# Side-chain swaps in a minibinder against IraP

The binder covered a long, mostly helical surface of the anti-adapter protein IraP from Enterobacterales, along with part of its N-terminal loop. This surface mixes hydrophobic side chains with polar and charged ones. The binder was a 76-residue design with two helices joined by a loop.

Target sequence: MLKPSVEASTEEKQLYGIKKAVIGLIEFVTTSLEQLGVDKLNEIVDPSLDELEVIIIELDKEASNYDDLNLRQALLLSRILISDIRQKNPEICAEGSRMLRRAQIL

Starting binder: MSRAERRRRFERRIIRFQYRLQLRGRRFVRRAKSSENGDDLEGLARLFRRIVTDAVEDGIEIIEEIEEEEEEEEEQ

Co-folded model of the target and the binder:
Amino acid sequence: MLKPSVEASTEEKQLYGIKKAVIGLIEFVTTSLEQLGVDKLNEIVDPSLDELEVIIIELDKEASNYDDLNLRQALLLSRILISDIRQKNPEICAEGSRMLRRAQIL
Amino acid sequence: MSRAERRRRFERRIIRFQYRLQLRGRRFVRRAKSSENGDDLEGLARLFRRIVTDAVEDGIEIIEEIEEEEEEEEEQ
């Protein structure tokens, strides 16, 4: 049951919405990292990294209502990736990006 | 509004949300790749922040709208 069926409850649909938002954000960040490199991405987003982290924490609070371990792990990895981008750590950023793209959020 | 209508609206909003995020992300990356100076850097930073902020607000708003419609109460 990777996506909601006709029988899906409201809570299952809400969780699916959160997962879609997180997947979209992960794709945006990882694609930006891959296409621009850590140095250029950091230069652009450094003023906003604290704000991005706050946003991910807010999503994690919403996700905690649903007891979905894969989603919680993806959000944790996203916070770690933000820290790695802040530190301009290209080897670790590439690994984090790969792990996030392979996350089984759905 | 009926449950069936609320369900279809939810599905449309999720699809549209994902679509918009993908398109805006592609635009951001294209601009960033072609950037050559500091003027565009501030614009890129604002665009990145707006894309992320809008995506999260949209996602939370969709969830809150569903909860409000199901409860159908005045307390919100």

All structures and outcomes here came from computational prediction, and none was measured in an experiment. Each trial was built on, and compared with, the best design up to that point, called the current lead. Swaps always refer to binder residues.

## Trial 1: Q18→F + G25→R + F48→L

Q18→F + G25→R in helix 1, together with F48→L in helix 2, was predicted to be deleterious. Neither the starting design nor this variant could be placed reliably on IraP, so contacts offered no explanation, and no single swap could be blamed. The starting design remained the current lead.

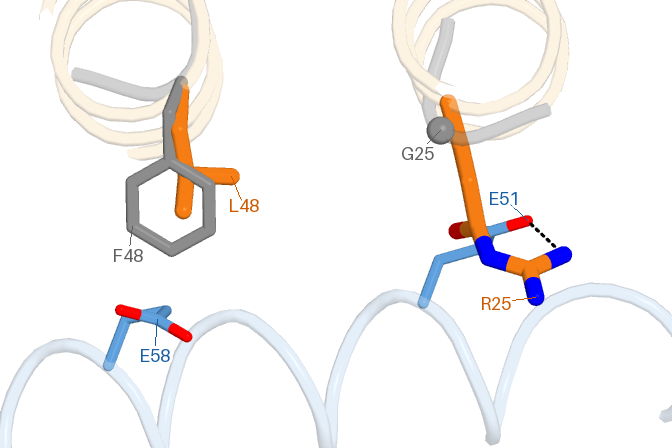
F48→L and G25→R with target E51 and E58, the old binder overlaid on the new pose; old side chains are gray, new ones orange and target residues blue. Throughout, dashed lines are the polar contacts of just the one model drawn; the text counts only contacts that most of the models share.

## Trial 2: L41→Y

L41→Y, in helix 2, was predicted to boost binding. The leucine version had no dependable docking position, whereas the tyrosine settled against target K40, E43 and I44. Tyrosine plausibly suited this mixed patch because its ring can cover hydrophobic atoms while its hydroxyl tolerates charged surroundings. Y41 was carried forward.

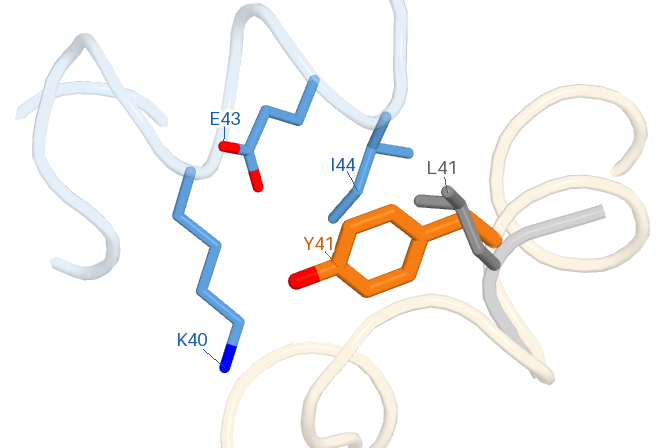
L41→Y beside target K40, E43 and I44.

## Trial 3: R49→I

With R49→I in helix 2, predicted binding was much stronger. The arginine had formed a hydrogen bond to target S48 and a salt bridge with E51. Isoleucine gave up both but packed against S48, E51 and the hydrophobic L52. The backbone of binder A45 gained a hydrogen bond to target S48, while binder Y41 lost touch with K40.

A compact hydrophobic side chain probably let the helices seat better than a long, charged one did, even at the price of a salt bridge. I49 joined the current lead.

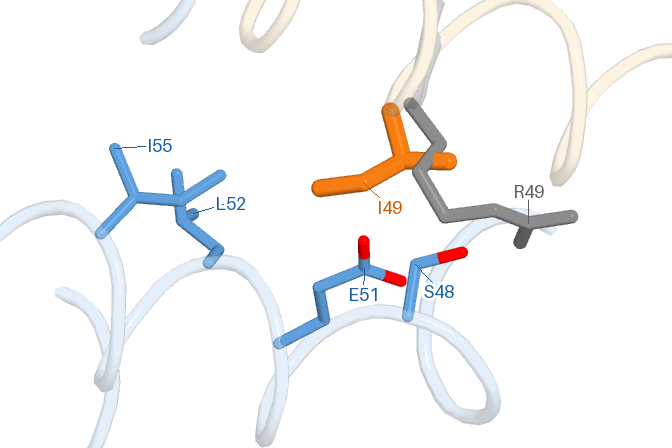
R49→I with target S48, E51, L52 and I55.

## Trial 4: E70→M

E70→M, near the end of helix 2, was predicted to be neutral. Methionine still rested on target T10 but could not reproduce the glutamate's hydrogen bond to it. That bond, at the edge of the interface, apparently mattered little. E70 stayed.

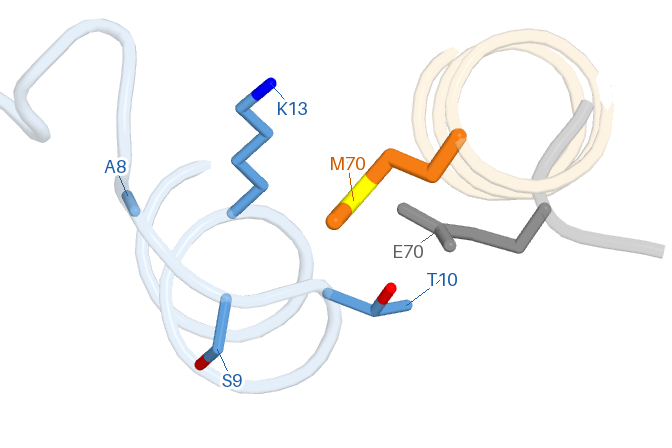
E70→M near target A8, S9, T10 and K13.

## Trial 5: I63→F

I63→F in helix 2 was expected to make little difference. Isoleucine had touched target Q14 and I18, while phenylalanine reached only Q14, and binder E67 lost its hydrogen bond to that residue. The larger ring found no extra partners, and the swap was not kept.

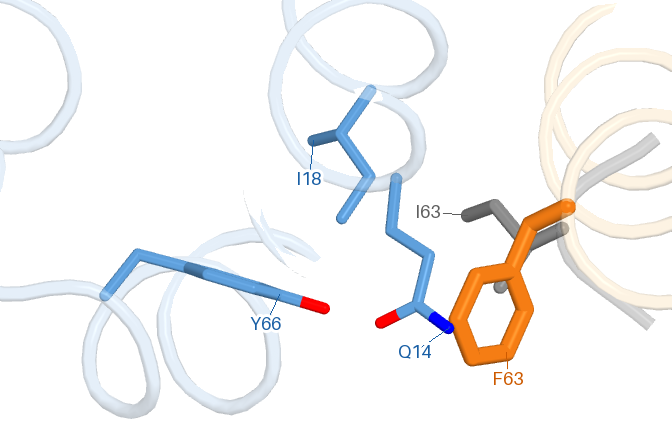
I63→F with target Q14, I18 and Y66.

## Trial 6: A4→N + F17→R + F28→R

The helix 1 combination A4→N + F17→R + F28→R was predicted to diminish binding sharply. Binder A4 had only grazed target V6, but F17 had lain against target A21, and binder F28 against target F28 and I44. The variant no longer docked in a trustworthy way. Putting charges on two hydrophobic contacts was a likely cause, although the swaps were not tested separately. All were discarded.

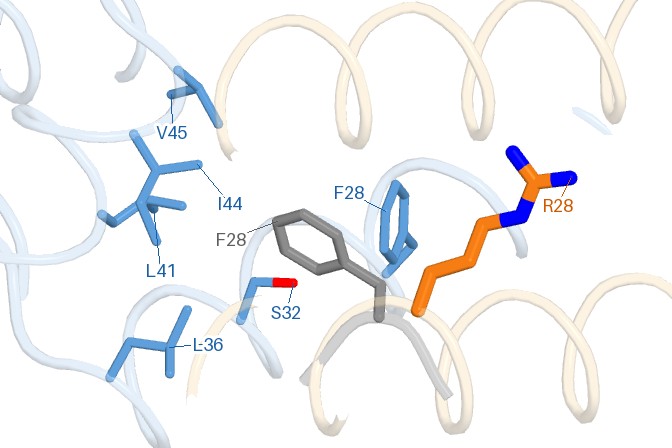
F28→R, with the variant superimposed on the earlier pose, among target F28, L36, I44 and V45.

## Trial 7: I63→N

I63→N in helix 2 was predicted to be beneficial. Asparagine traded the isoleucine's contacts with target Q14 and I18 for one with K13, and the backbone of binder I60 gained a hydrogen bond to Q14. Meanwhile, binder I66 lost its packing on K13, E67 its hydrogen bond to Q14, and E70 its packing on T10.

With those losses, the contacts did not clearly explain the gain. A small polar residue may simply have suited these polar neighbors better than isoleucine or phenylalanine. N63 was adopted.

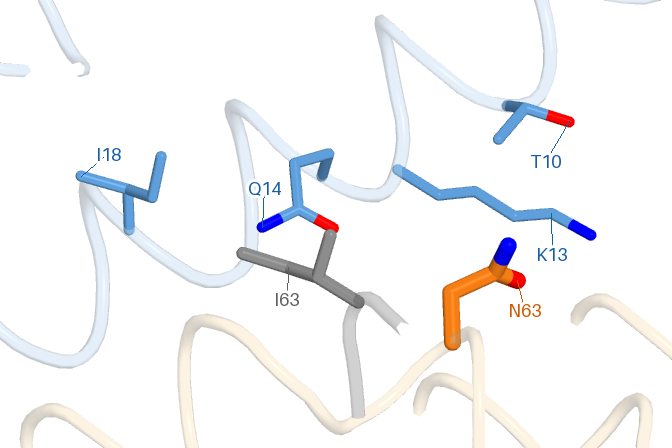
I63→N with target T10, K13, Q14 and I18.

## Trial 8: V29→I

Predicted binding was essentially unchanged by V29→I in helix 1. The slightly larger side chain kept the valine's contacts with target S32 and Q35 and added T31. Covering a little more of this polar surface seemed to bring no benefit, so the current lead kept V29.

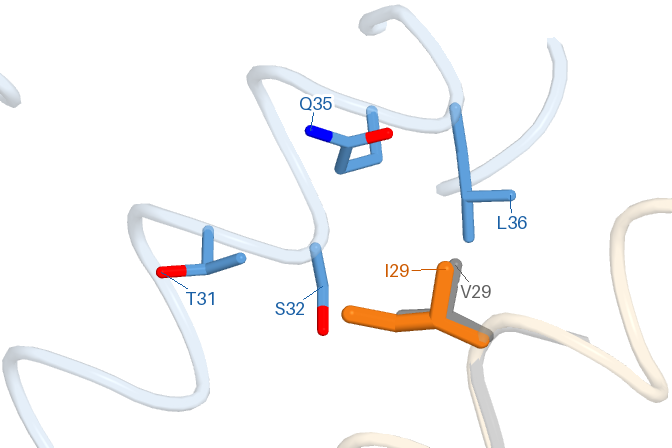
V29→I beside target T31, S32, Q35 and L36.

## Trial 9: F28→W

F28→W in helix 1 was expected to hurt badly. The phenylalanine had nestled against target F28, L41 and I44, and with tryptophan the model lost any reliable binding arrangement. The larger ring was perhaps hard to accommodate with the binder seated as it was in this design. F28 was retained.

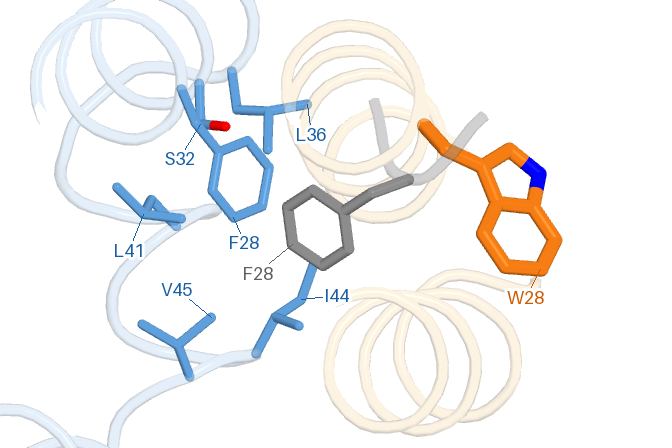
F28→W, with the variant overlaid on the earlier pose, among target F28, L36, L41 and I44.

## Trial 10: E67→Q

E67→Q in helix 2 gave weaker predicted binding. The glutamate had only brushed target T10, and glutamine made no consistent contact with IraP. Binder N63 also lost its packing on target K13. Removing a negative charge in the region of that lysine may have mattered, but no salt bridge supported the idea. E67 stayed.

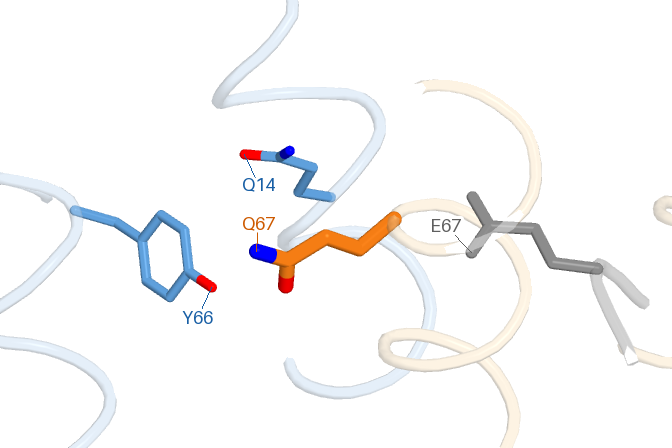
E67→Q with target Q14 and Y66, the old binder superimposed on the new pose.

## Trial 11: S35→R

S35→R, in the binder's connecting loop, was predicted to diminish binding. Both residues hydrogen-bonded to target K40 through their backbone, so the contacts did not account for the drop. An added positive charge near that lysine was one possible cause. The swap was dropped.

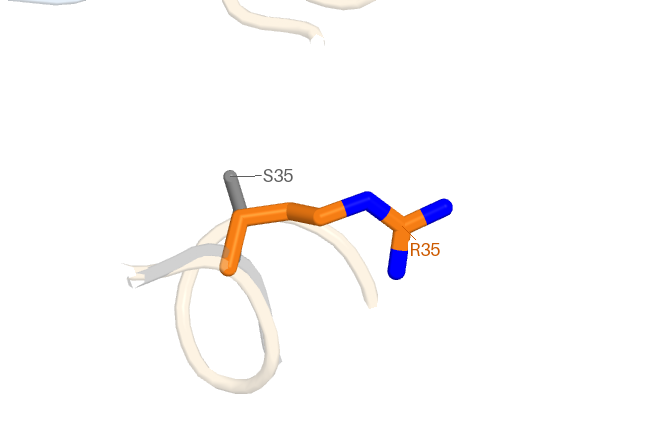
S35→R, with no target residue near enough to be drawn.

## Trial 12: L21→V

L21→V in helix 1 was expected to hurt. Valine still touched target G24, as leucine had, but binder F17 lost its contact with target A21, I49 its packing on S48, and I60 its backbone hydrogen bond to Q14. Glycine leaves a hollow on a helix surface, and the shorter valine may have filled it less well, shifting the binder. L21 remained.

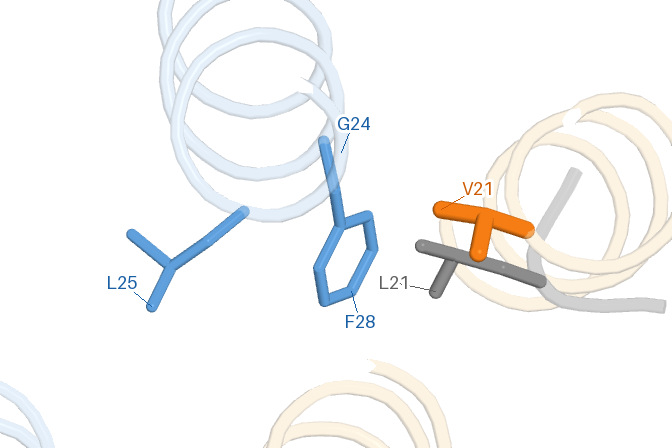
L21→V facing target G24, L25 and F28.

## Trial 13: F48→N

F48→N in helix 2 was predicted to be strongly deleterious. The phenylalanine had sat in a hydrophobic cluster of target F28, V29, V45 and L52. With asparagine, no convincing complex was modelled. A small polar amide would probably leave this pocket underfilled and lack hydrogen-bonding partners there. The current lead kept F48.

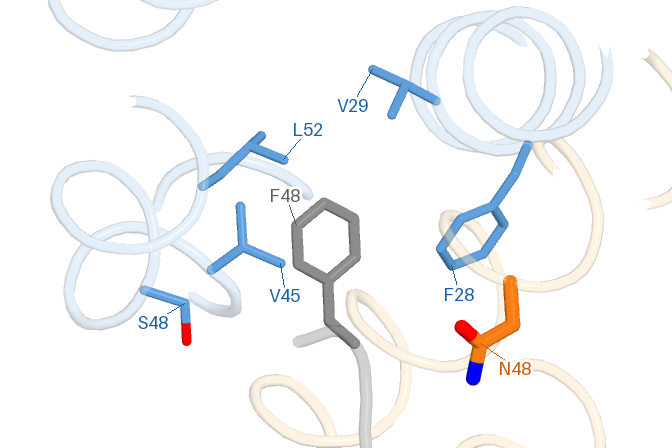
F48→N, with the variant placed on the earlier pose, among target F28, V29, V45 and L52.

## Trial 14: L21→N

Predicted binding was far weaker with L21→N in helix 1. Unlike leucine, asparagine held no stable contact with target G24. Binder F10 and F17 also lost their packing on target K13 and A21, respectively, and the backbone bond from binder I60 to Q14 disappeared. Together with the valine result, this suggested that position 21 needed both reach and hydrophobicity. The swap was rejected.

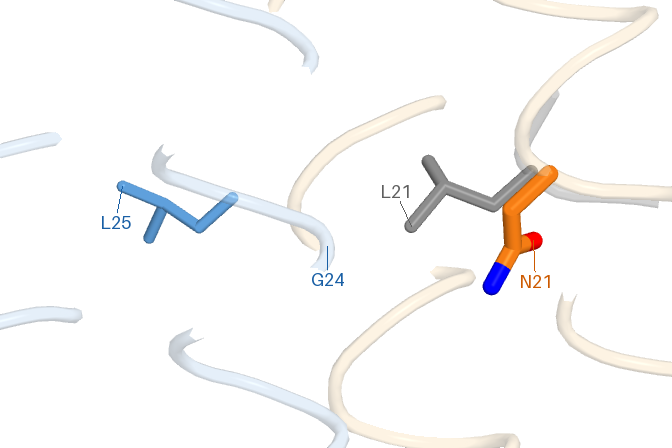
L21→N facing target G24 and L25.

## Trial 15: Q18→E + V29→I + G59→M

Q18→E + V29→I in helix 1, with G59→M in helix 2, was expected to help. Glutamate kept the glutamine's packing on target K20 and added a salt bridge. I29 again added target T31 to S32 and Q35. Methionine packed against target I18 and A21, which glycine had scarcely reached.

Elsewhere, binder L21 gained target L25, and N63 packed on Q14 and replaced I60 as its backbone hydrogen-bond partner. Binder F17 lost contact with target K20, and binder F28 with L41.

Since V29→I alone had been neutral, the salt bridge and the methionine packing were the likelier contributors, though neither was isolated. All three swaps entered the current lead.

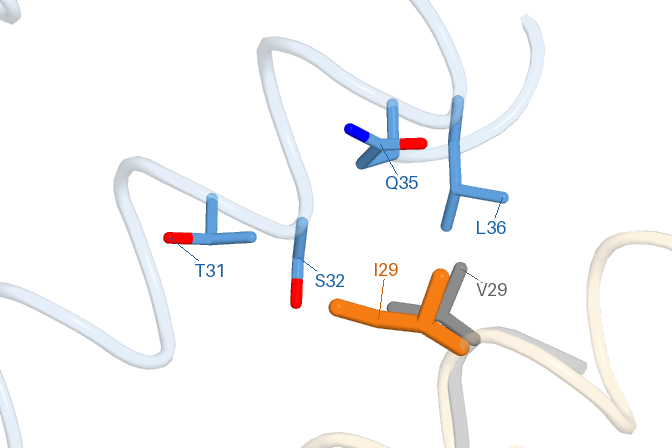
V29→I with target T31, S32, Q35 and L36.

## Trial 16: G25→M + F28→W + I60→R

G25→M + F28→W in helix 1, plus I60→R in helix 2, was predicted to be neutral. Methionine covered target E27 and F28, where glycine had hardly touched F28. Tryptophan kept target F28 and I44 and added L36, L41 and V45. Arginine formed a salt bridge with target E62, whereas isoleucine had lacked a lasting contact.

Binder F17 regained target K20, and K33 gained L36 and K40. However, binder R7 lost its hydrogen bond to the backbone of target P4, L21 lost L25, and F48 lost V29. These gains and losses may have cancelled. Tryptophan's tolerance here, unlike in trial 9, suggested that its effect depended on the surrounding sequence. None of the swaps was kept.

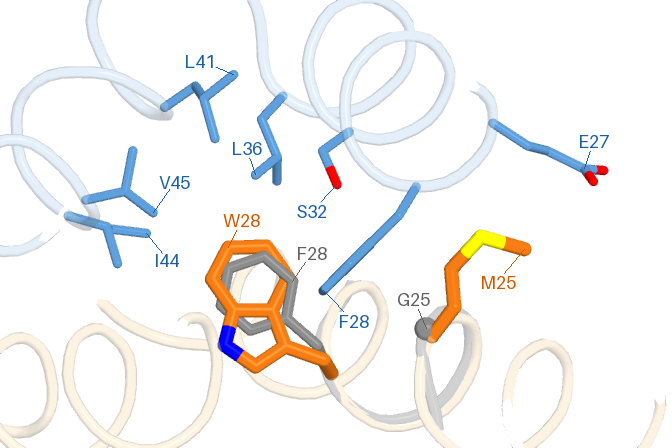
F28→W and G25→M with target E27, F28, L36, L41, I44 and V45.

## Trial 17: F10→Y + S35→W + F48→Y

A large fall in predicted binding followed F10→Y + S35→W + F48→Y, in helix 1, the loop and helix 2, respectively. Y10 exchanged target Y16 for P4, kept K13 and hydrogen-bonded to its backbone. W35 lost the serine's backbone bond to target K40 and only skimmed K40 and E43. Y48 retained target F28 and V45 but lost V29 and L52.

Binder K33 gained a backbone bond to target K40 and V56 reached I55, while R7 lost its bond to P4 and I66 its packing on Q14. A hydroxyl in the hydrophobic pocket around binder position 48 was a plausible culprit, but the other swaps could have contributed. The current lead stood.

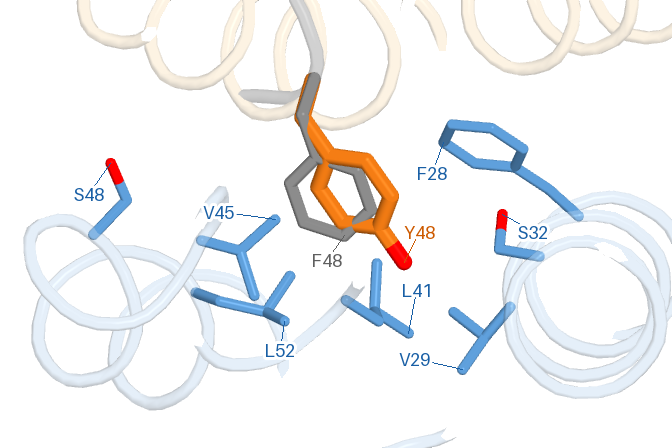
F48→Y among target F28, V29, V45 and L52.

## Trial 18: S35→A

S35→A in the loop left predicted binding about where it was. The backbone hydrogen bond to target K40 survived, and binder K33 gained packing on L36 and its own backbone bond to K40. The serine hydroxyl therefore appeared dispensable, but with no advantage to alanine, S35 stayed.

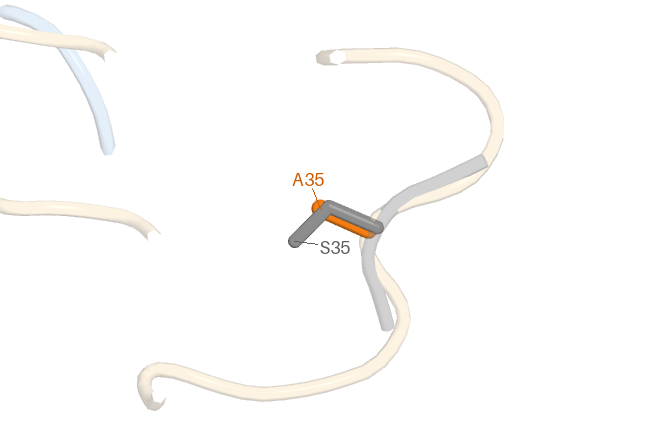
S35→A, with no target residue within drawing distance.

## Trial 19: G25→L

G25→L in helix 1 was predicted to be deleterious. Leucine packed on target F28 and T31, going well beyond glycine's faint contact with F28. Yet binder L21 lost target L25, and F48 lost V29, the same losses seen in the variant carrying M25. Bulk at this position may have propped the binder away from more valuable contacts. G25 was retained.

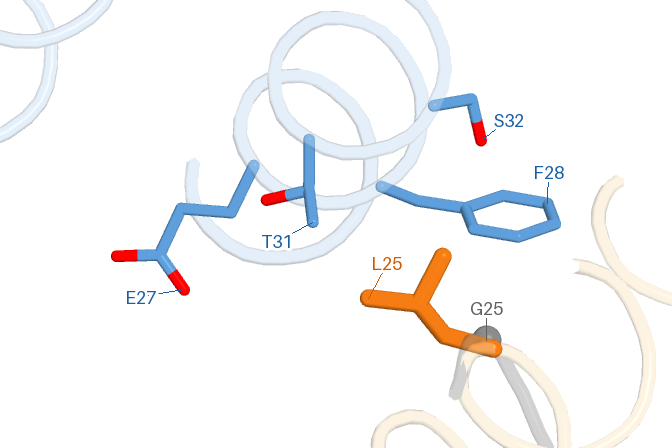
G25→L with target E27, F28, T31 and S32.

## What IraP wants from a binder

The best design came from trial 15 and carried Q18→E + V29→I + L41→Y + R49→I + G59→M + I63→N. Its interface was modelled with confidence, and its predicted binding was far stronger than that of the starting design.

Final binder: MSRAERRRRFERRIIRFEYRLQLRGRRFIRRAKSSENGDDYEGLARLFIRIVTDAVEDMIEINEEIEEEEEEEEEQ

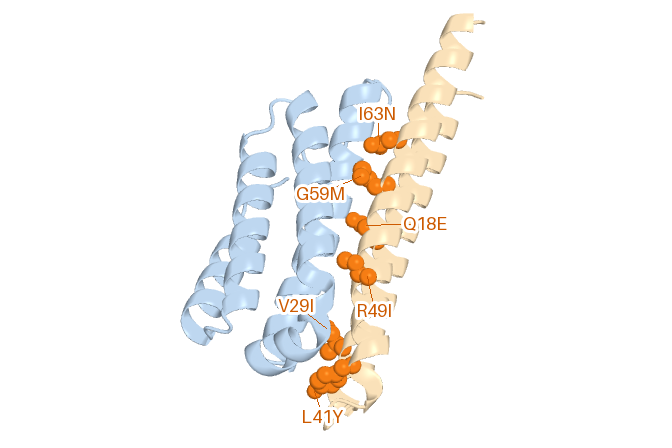
The whole final complex, with IraP pale blue, the binder pale orange and side chains that differ from the start shown as orange spheres.

The predictions favored a well-fitted hydrophobic center. That meant binder F48 against target F28, V29, V45 and L52, binder F28 against target F28 and I44, and binder L21 over target G24 and L25. Beside these, they preferred isoleucine to arginine at binder position 49, next to target L52, and tyrosine to leucine at 41, on target E43 and I44.

Toward the edges, they favored a small polar N63 by target Q14, an acidic residue at binder position 67, and serine or alanine at 35. Binder E18 opposite target K20 and M59 on target I18 and A21 were supported only as part of a combination.

The predictions argued against polar side chains at binder positions 21 and 48, a shorter one at 21, leucine at 25 and arginine at 35. Tryptophan at 28 was risky and depended on context. Extra contacts alone did not ensure stronger predicted binding, especially when existing hydrophobic packing was lost along the way.